# Nanobody design against a DUF192 domain protein

The nanobody covers a mixed surface on its target, a DUF192 domain-containing protein from Rhodobacterales. A short strand and an adjoining tryptophan lie at the center, flanked by a helix carrying an arginine and by a stretch with glutamate, proline and phenylalanine side chains. All structures and binding outcomes here are computed predictions, with no experimental measurement behind them.

Target sequence: MSLKGDWGQADFSVEIADEPDERSLGLMNRPEMPQQAGMLFIYERPQSVSFWMRNTLIPLDMIFIDEDGQVQKVHENAVPLDETPIFGGADILAVLEINGGLASKLGIAEGTLVRHQDLPQDSAAWACE

Starting nanobody: QVQLQESGGGLVQAGGSLRLSCTTSGFTFSDYIISWFRQAPGEEREFVGAIYWKDGSTDYADSVKGRFTISRDNAKNTFYLQMNSLKTEDTAVYYCARSNYLDSRDLILVWGQGTQVTVSS

Predicted starting complex, target first:
Amino acid sequence: MSLKGDWGQADFSVEIADEPDERSLGLMNRPEMPQQAGMLFIYERPQSVSFWMRNTLIPLDMIFIDEDGQVQKVHENAVPLDETPIFGGADILAVLEINGGLASKLGIAEGTLVRHQDLPQDSAAWACE
Amino acid sequence: QVQLQESGGGLVQAGGSLRLSCTTSGFTFSDYIISWFRQAPGEEREFVGAIYWKDGSTDYADSVKGRFTISRDNAKNTFYLQMNSLKTEDTAVYYCARSNYLDSRDLILVWGQGTQVTVSS
């Protein structure tokens, strides 16, 4: 999975959560995650989502992505076990979770383009080749 | 299926108070969250506060702490947002939302239609 913007480009090795049971579990109960790894949550259609850190042991950045592969919101450093809901947006197709603090380090922000083969390609701002 | 209905919006003077109601239907035995959000014109929808059904615990955005209180009436399946010391910046459409499957990382929100709150100086 690749991300790009005026800040540069970054690549992550992602696990895919594209079914309800996979999305519900997410990264729960994981004690660690490699710095180059992440999880890509994919919905069948855009919808309103919130996330929280229930049963989640590591700090995460949450990157909310629309159906065009454009980042709409970055929530940085979600606190482990914090059950305060984090609203991602009204028309979210995908969510990328990476280790907390990486988005700030890399400069990942709203308007960043994302590329992955499991995202819609026909409407993509940055399609796979 | 879950349904939500907000009421109680209107025009109020700065420094005044207003009480919003959110009535929910759709029975469940599991815990759920009722959240309040608001959206001013041209802005993103923002979190205001939340209450858990079972234990009544609450959480609030910093911008409303001490001024807004969320409560419930178990007999009526109704949740309240009591808004005190209102400011013009509190002007927005207020939404309630419900999430059921709390053993989940993602919370799929069911929204009400919203109710307008206008705070005049």
């Amino acid at each position: 999975m690749s991300l790009k913007g005026d800040w540069g480009q970054a690549d992550f090795s992602v696990e895919i959560a594209d079914e309800p049971d996979e999305r519900s579990l997410g990264l729960m109960n994981r004690p660690e995650m490699p710095q180059q790894a992440g999880m890509l949550f994919i919905y069948e259609r855009p919808q309103s989502v919130s996330f929280w850190m229930r049963n989640t042991l590591i700090p995460l950045d949450m990157i909310f992505i629309d159906e065009d592969g454009q980042v709409q919101k970055v929530h940085e450093n979600a606190v482990p076990l914090d059950e305060t809901p984090i609203f991602g947006g009204a028309d979210i197709l995908a969510v990328l979770e990476i280790n907390g603090g990486l988005a700030s380090k890399l400069g990942i922000a709203e308007g960043t383009l994302v590329r992955h083969q499991d995202l819609p390609q026909d409407s993509a701002a940055w399609a796979c080749e | 299926q879950v349904q939500l209905q907000e009421s109680g919006g209107g025009l109020v003077q700065a420094g005044g108070s207003l009480r919003l109601s959110c009535t929910t239907s759709g029975f469940t035995f599991s815990d759920y969250i009722i959240s309040w959000f608001r959206q001013a014109p041209g802005e993103e929808r923002e979190f205001v506060g939340a209450i858990y059904w079972k234990d009544g615990s609450t959480d609030y955005a910093d911008s409303v702490k001490g001024r807004f209180t969320i409560s419930r009436d178990n007999a009526k399946n109704t949740f309240y947002l009591q808004m005190n010391s209102l400011k013009t910046e509190d002007t927005a459409v207020y939404y309630c939302a419900r999430s059921n499957y709390l053993d989940s990382r993602d919370l799929i929100l069911v929204w009400g239609q919203g109710t307008q709150v206008t705070v005049s100086s």

Residues are numbered sequentially along each chain, not by an antibody scheme. In the starting model, the binder's CDR3 hydrogen-bonds to the backbone of target S24, S50 and W52, its CDR2 meets target E83 and T84, and its framework residues F37 and W111 cover target F87. Each variant is compared with its parent, the best design so far.

## I33N

Predicted affinity is much lower with I33N. The CDR1 isoleucine rests against target W52, and with asparagine there the nanobody cannot be placed reliably. A polar amide is probably a poor substitute for hydrocarbon beside the indole ring.

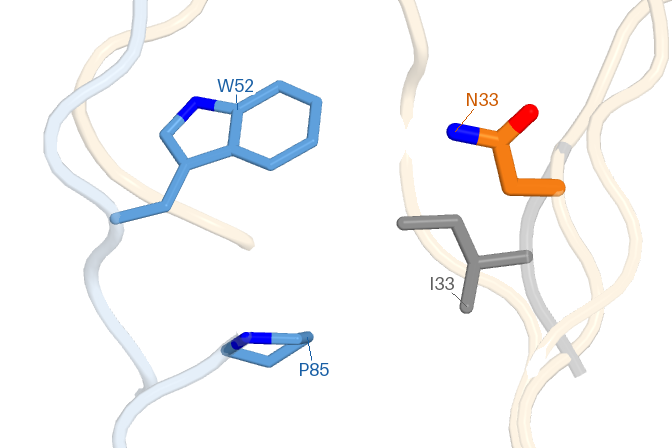
I33N beside target W52 and P85, with the old side chain in gray, the new one in orange and target residues in blue. Each close-up shows one of several predicted models, with close polar atoms joined by dashes; some don't hold up in repeat predictions, and the text doesn't count them.

## Y52V + R105K

Y52V + R105K is computed to be strongly unfavorable. In the parent, CDR2 residue Y52 touches target W52 and hydrogen-bonds to target E83, while CDR3 residue R105 forms a salt bridge with target E97 and hydrogen bonds with target T56 and the W52 backbone. The variant has no dependable binding geometry. Valine lacks tyrosine's reach and lysine has fewer hydrogen-bond donors than arginine, so either could be responsible.

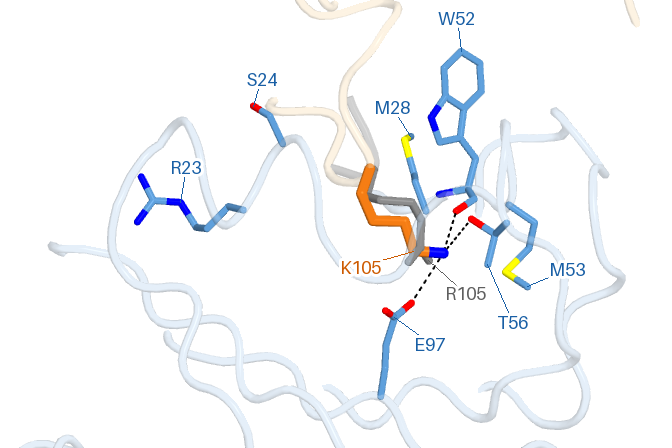
R105K among target S24, M28, W52, T56 and E97.

## R105M + D106I

With R105M + D106I, predicted affinity is far lower. Both CDR3 side chains lose the charges that pair binder R105 with target E97 and binder D106 with target R23. No reliable complex emerges, plausibly because hydrophobic replacements leave those target charges without partners.

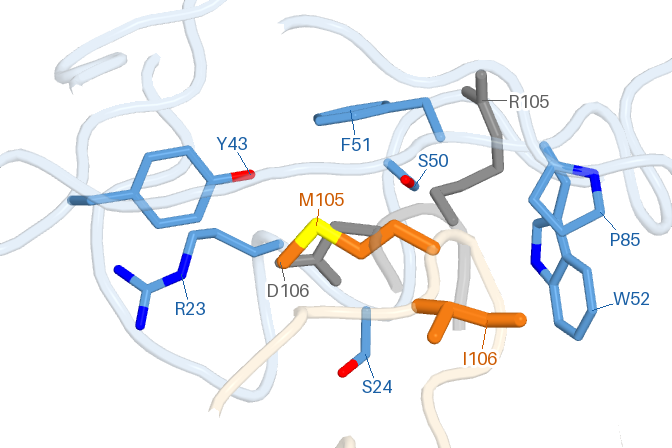
R105M + D106I with target R23, S24, Y43, F51 and W52.

## Y52R + D106L

The pair Y52R + D106L has much lower predicted affinity than the parent. Leucine cannot reproduce the aspartate's salt bridge to target R23 or its hydrogen bond to target Y43, and arginine replaces an aromatic ring next to target W52. The variant's placement is too uncertain to show new contacts, and the two effects cannot be separated.

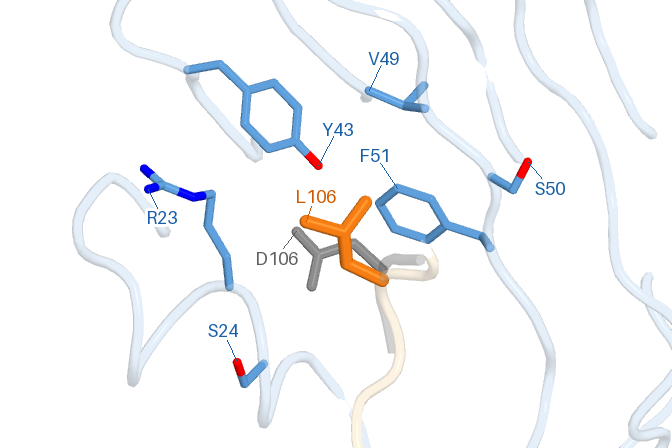
D106L near target R23, Y43 and F51.

## L102W + R105I

L102W + R105I is computed to be highly unfavorable. In the parent's CDR3, L102 lies against target W52, where tryptophan may be too bulky. Isoleucine at binder position 105 can supply none of arginine's side-chain bonds to target T56 and E97. Both explanations are tentative, since the model finds no convincing bound arrangement.

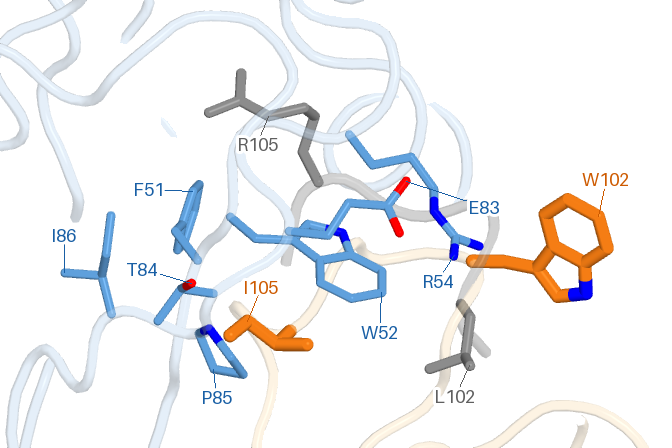
L102W + R105I laid onto the earlier design's pose, with target F51, W52, R54 and P85.

## Y101N + L109H

Predicted affinity is higher with Y101N + L109H, which becomes the parent. Binder H109 keeps the leucine's contacts with target S50 and F87, adds packing against S48 and V49, and hydrogen-bonds to S50. Its backbone also pairs with that of target S48, while binder D106 stops packing against target R23.

A polar ring seems suited to this serine-rich edge. However, binder position 101, also in CDR3, could contribute through loop shape, even though neither residue there makes lasting contact with the target.

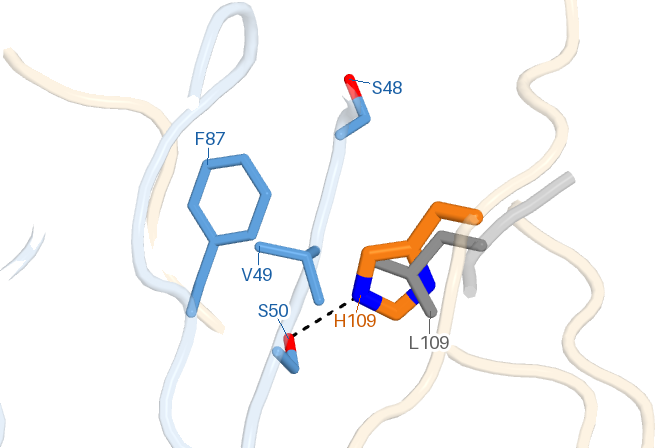
L109H beside target S48, V49, S50 and F87.

## S104N + L107I

S104N + L107I is computed to be unfavorable. In CDR3, N104 keeps the serine's contacts and adds a hydrogen bond to target S24. Binder I107, like the leucine, touches target S50, W52 and P85 and pairs with the S50 backbone. These contacts do not explain the decline.

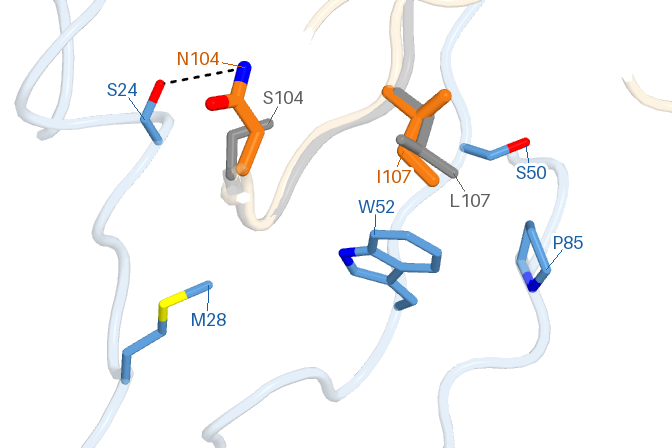
S104N + L107I with target S24, S50, W52 and P85.

## Y52D + L107F

Y52D + L107F lowers predicted affinity. Binder Y52 only grazes target W52, R54 and E83 in this parent, and aspartate makes no persistent contact at all. Binder F107 keeps the leucine's partners. An acid near target E83, or a poorer fit of the larger ring between target W52 and P85, could account for the loss.

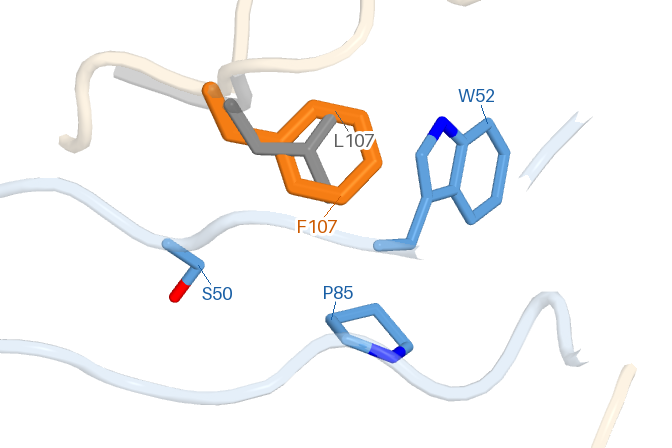
L107F against target S50, W52 and P85.

## Y52R + H109L

Y52R + H109L is computed to be favorable, and both mutations are carried forward. Binder R52 turns a glancing contact into a salt bridge with target E83, despite the like charge of target R54 nearby. Restoring L109 gives up the hydrogen bond to target S50 but keeps the backbone pairing with S48 and the packing against F87. Binder D106 also regains its salt bridge with target R23.

The new charge pair is a plausible source of the gain, which suggests that D106L was the main liability in Y52R + D106L, although the parents differ.

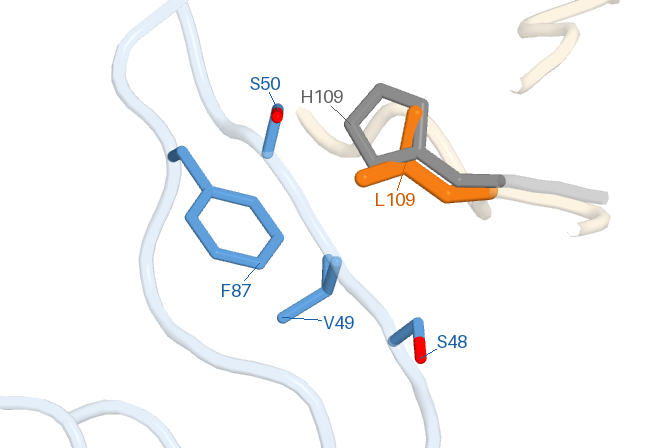
H109L beside target S48, V49, S50 and F87.

## L102I + L109H

Predicted affinity is essentially unchanged by L102I + L109H, so the parent stays. Binder I102 preserves the packing against target W52 and the backbone hydrogen bond to target R54. Binder H109 recovers its bond to target S50, but binder D106 loses its hold on target R23. Either both mutations are close to neutral or their effects cancel.

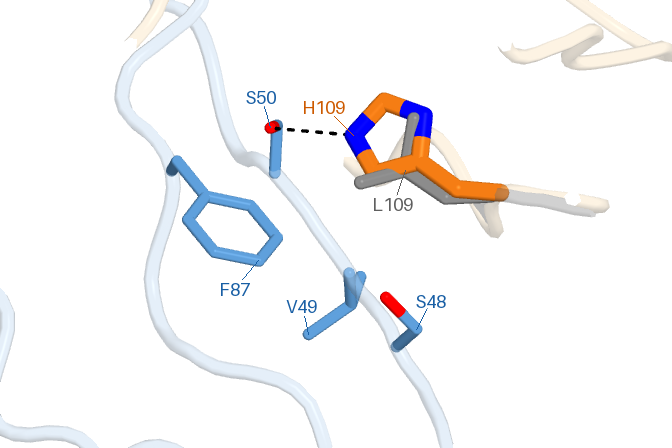
L109H with target S48, V49, S50 and F87.

## R52W + R105K

With R52W + R105K, predicted affinity is lower. The binder's new tryptophan trades the salt bridge with target E83 for contact with target P85. Binder K105 retains the bonds to target W52, T56 and E97, but its packing shifts from S24, M28 and T56 toward G26 and F41. The cost may lie in the lost CDR2 charge pair, the altered CDR3 fit, or both.

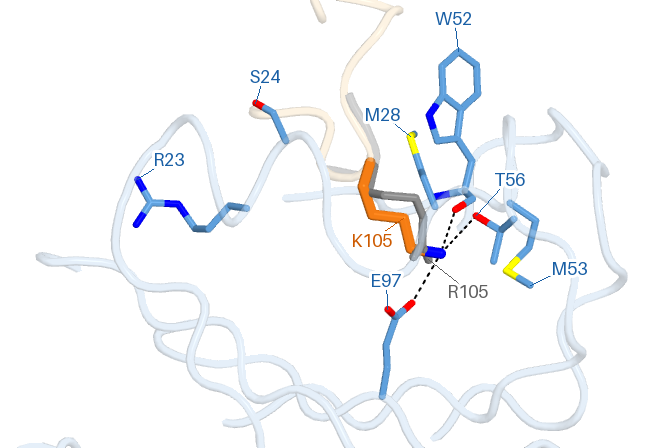
R105K among target S24, M28, W52, T56 and E97.

## I108N

The single mutation I108N is computed to be favorable and joins the parent. In CDR3, the isoleucine leans on target Y43, whereas asparagine merely brushes target S50. New contacts appear in the framework: binder F37 reaches target P85, binder R45 meets target F87, and binder E44 forms a salt bridge with target K73. Binder R105 and D106 lose some packing.

Since asparagine itself touches so little, the benefit is probably indirect, perhaps letting the framework settle closer to the target.

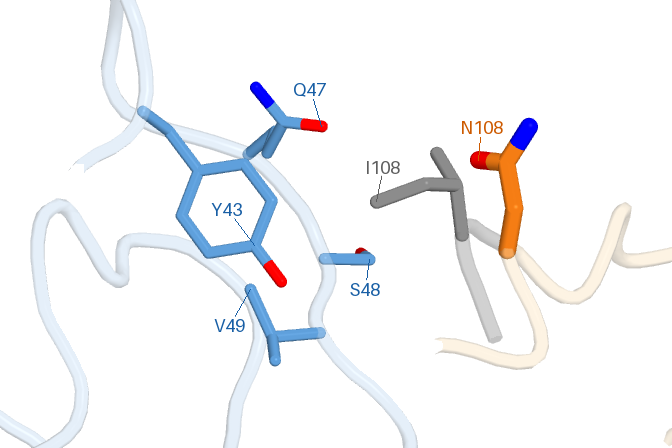
I108N near target Y43, Q47, S48 and V49.

## I33V + L102F

I33V + L102F gives far lower predicted affinity. Shortening the CDR1 side chain removes its light contact with target W52 and P85, while binder F102 keeps the leucine's interactions with target W52 and R54. Elsewhere, binder D59 loses its hydrogen bond to target T84, and binder D106 its packing against target Y43. Reshaping two neighbors of the target tryptophan may shift the wider interface.

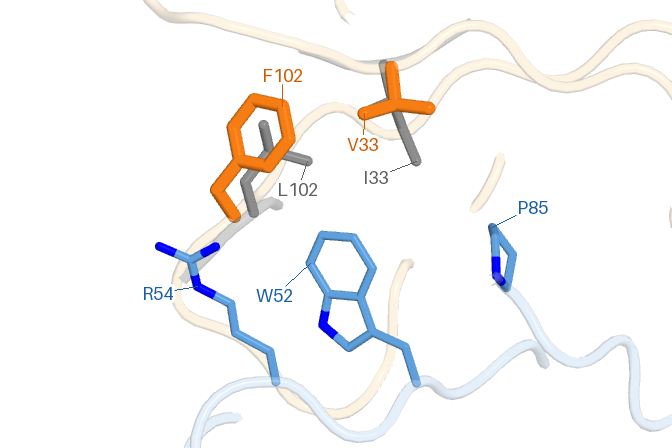
I33V + L102F around target W52, R54 and P85.

## R105Y

On its own, R105Y is computed to be strongly unfavorable. Tyrosine packs widely, against target G26, M28, F41, F51 and W52, and hydrogen-bonds to E97. Lost are arginine's salt bridge with target E97 and its hydrogen bonds to W52 and T56, along with the salt bridges from binder R52 to target E83 and binder D103 to target R54. Added packing apparently cannot replace this polar network.

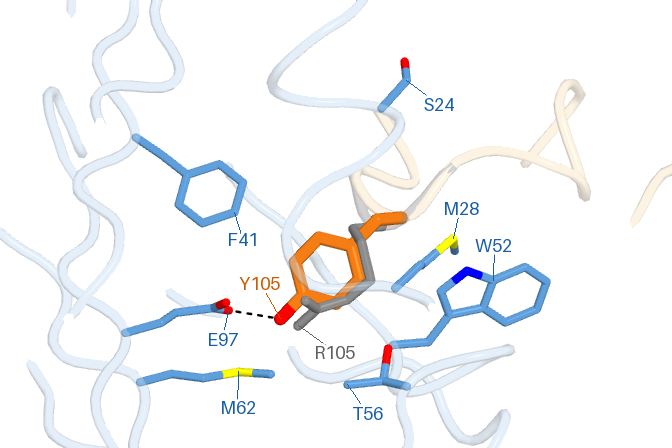
R105Y among target M28, F41, W52, T56 and E97.

## G56D + N108I

Predicted affinity is much lower for G56D + N108I. Neither residue at CDR2 position 56 holds a target contact, and the restored I108 only skims target Q47. Binder F37, D106 and L107 lose their packing against target P85, Y43 and F51, respectively. Undoing I108N probably explains part of the drop, and replacing a flexible glycine with an acid may add a cost within CDR2.

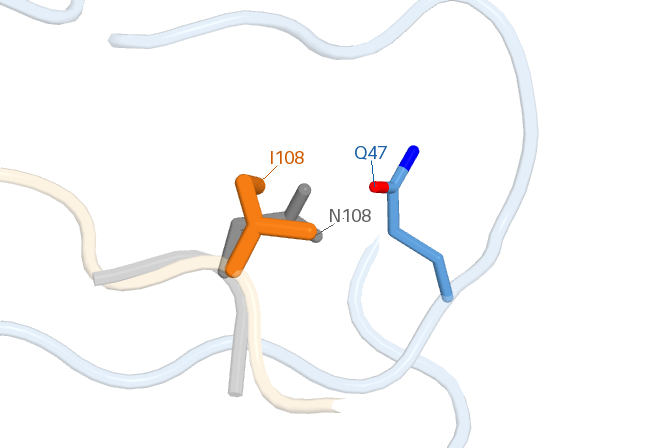
N108I beside target Q47.

## L102F + R105Y

Combining L102F and R105Y is computed to be very unfavorable. The mutations replace the leucine beside target W52 and the arginine paired with target E97, and no trustworthy complex results. R105Y alone still yields a defined placement on this parent, so the phenylalanine seems to add to the disruption.

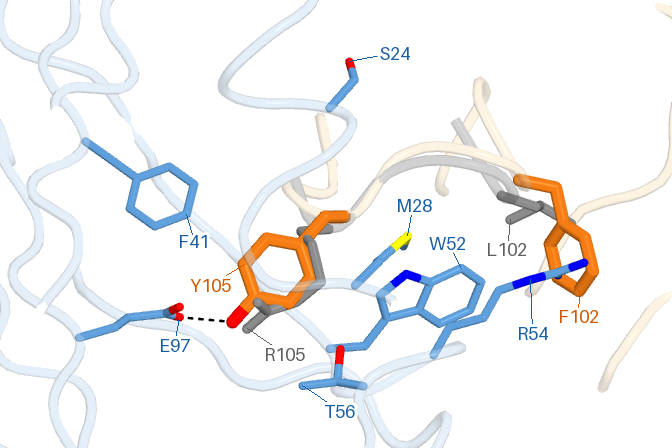
L102F + R105Y with target M28, W52, R54, T56 and E97.

## S35V + D106Q

S35V + D106Q has lower predicted affinity. Valine in CDR1 makes fuller contact with target P85 than serine does. Binder Q106 keeps the hydrogen bond to target Y43 and lies against target R23 and F51, but it no longer packs against Y43, and binder L107 loses its packing against target F51. Removing a negative charge near target R23 may matter, as may crowding at target P85.

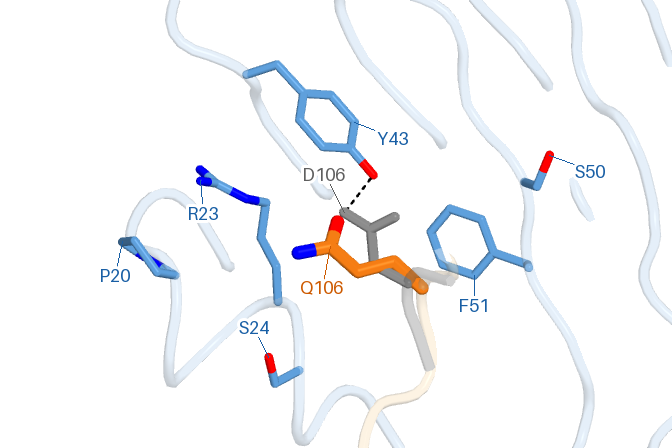
D106Q near target R23, Y43 and F51.

## L102Y + D106E

Predicted affinity is far lower with L102Y + D106E. Binder Y102 keeps the backbone bond to target R54 but no longer rests on target W52. Binder E106 forms a salt bridge with target R23 and still hydrogen-bonds to Y43, yet loses the aspartate's packing against Y43 and F51. New hydrogen bonds to target R54 and N55 appear, while the links from binder D59 to target T84 and binder D103 to target R54 break. The larger side chains may displace the loop.

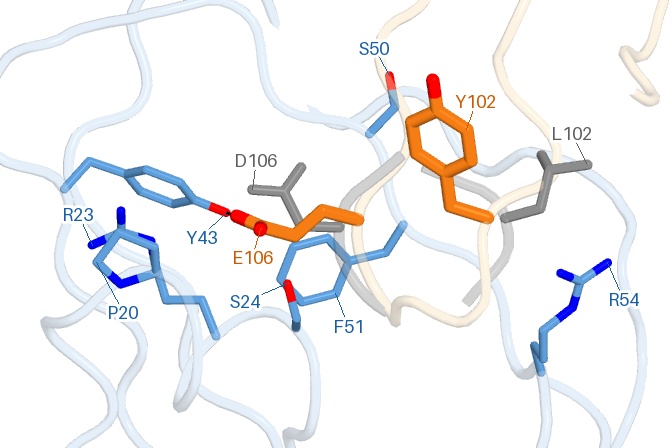
L102Y + D106E with target R23, Y43, F51 and R54.

## The final design: Y52R + Y101N + I108N

The best design overall is the parent established by I108N. It carries Y52R + Y101N + I108N, with position 109 back to leucine. Its interface is modelled with confidence, and its predicted affinity is much higher than that of the starting nanobody.

Final sequence: QVQLQESGGGLVQAGGSLRLSCTTSGFTFSDYIISWFRQAPGEEREFVGAIRWKDGSTDYADSVKGRFTISRDNAKNTFYLQMNSLKTEDTAVYYCARSNNLDSRDLNLVWGQGTQVTVSS

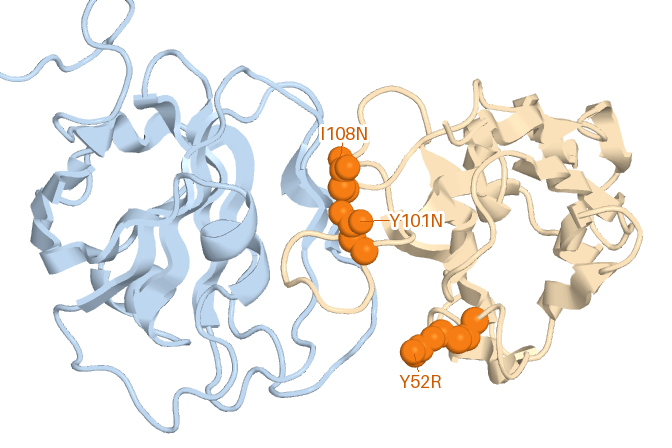
The whole final complex, with the target in pale blue, the binder in pale orange and the side chains that differ from the start as orange spheres.

## What this target wants from a binder

The predictions favor a CDR3 that pairs with the backbone of target S24, S50 and W52 and presents arginine at binder position 105 to target E97 and T56. They also favor aspartate at binder position 106, beside target Y43, F51 and R23. Every variant that replaces either residue has lower predicted affinity, although only R105Y tests such a change alone.

Around target W52, the favored side chains are medium-sized and aliphatic: isoleucine at binder position 33, leucine or possibly isoleucine at 102, and leucine at 107. Asparagine is preferred to isoleucine at binder position 108, while 109 appears to accept leucine or histidine. The contribution of binder N101 is unresolved.

At the margins, the best model pairs binder R52 with target E83, binder D103 with target R54, binder E44 with target K73 and binder D59 with target T84. The binder's framework aromatics F37, F47 and W111 cover the patch around target P85 and F87.

The predictions argue against asparagine at binder position 33 and tyrosine at 105. Paired mutations also caution against aromatic rings at 102 and hydrophobic replacements at 105 or 106. Extra contacts alone are a poor guide, since several variants add packing or hydrogen bonds and still have lower predicted affinity.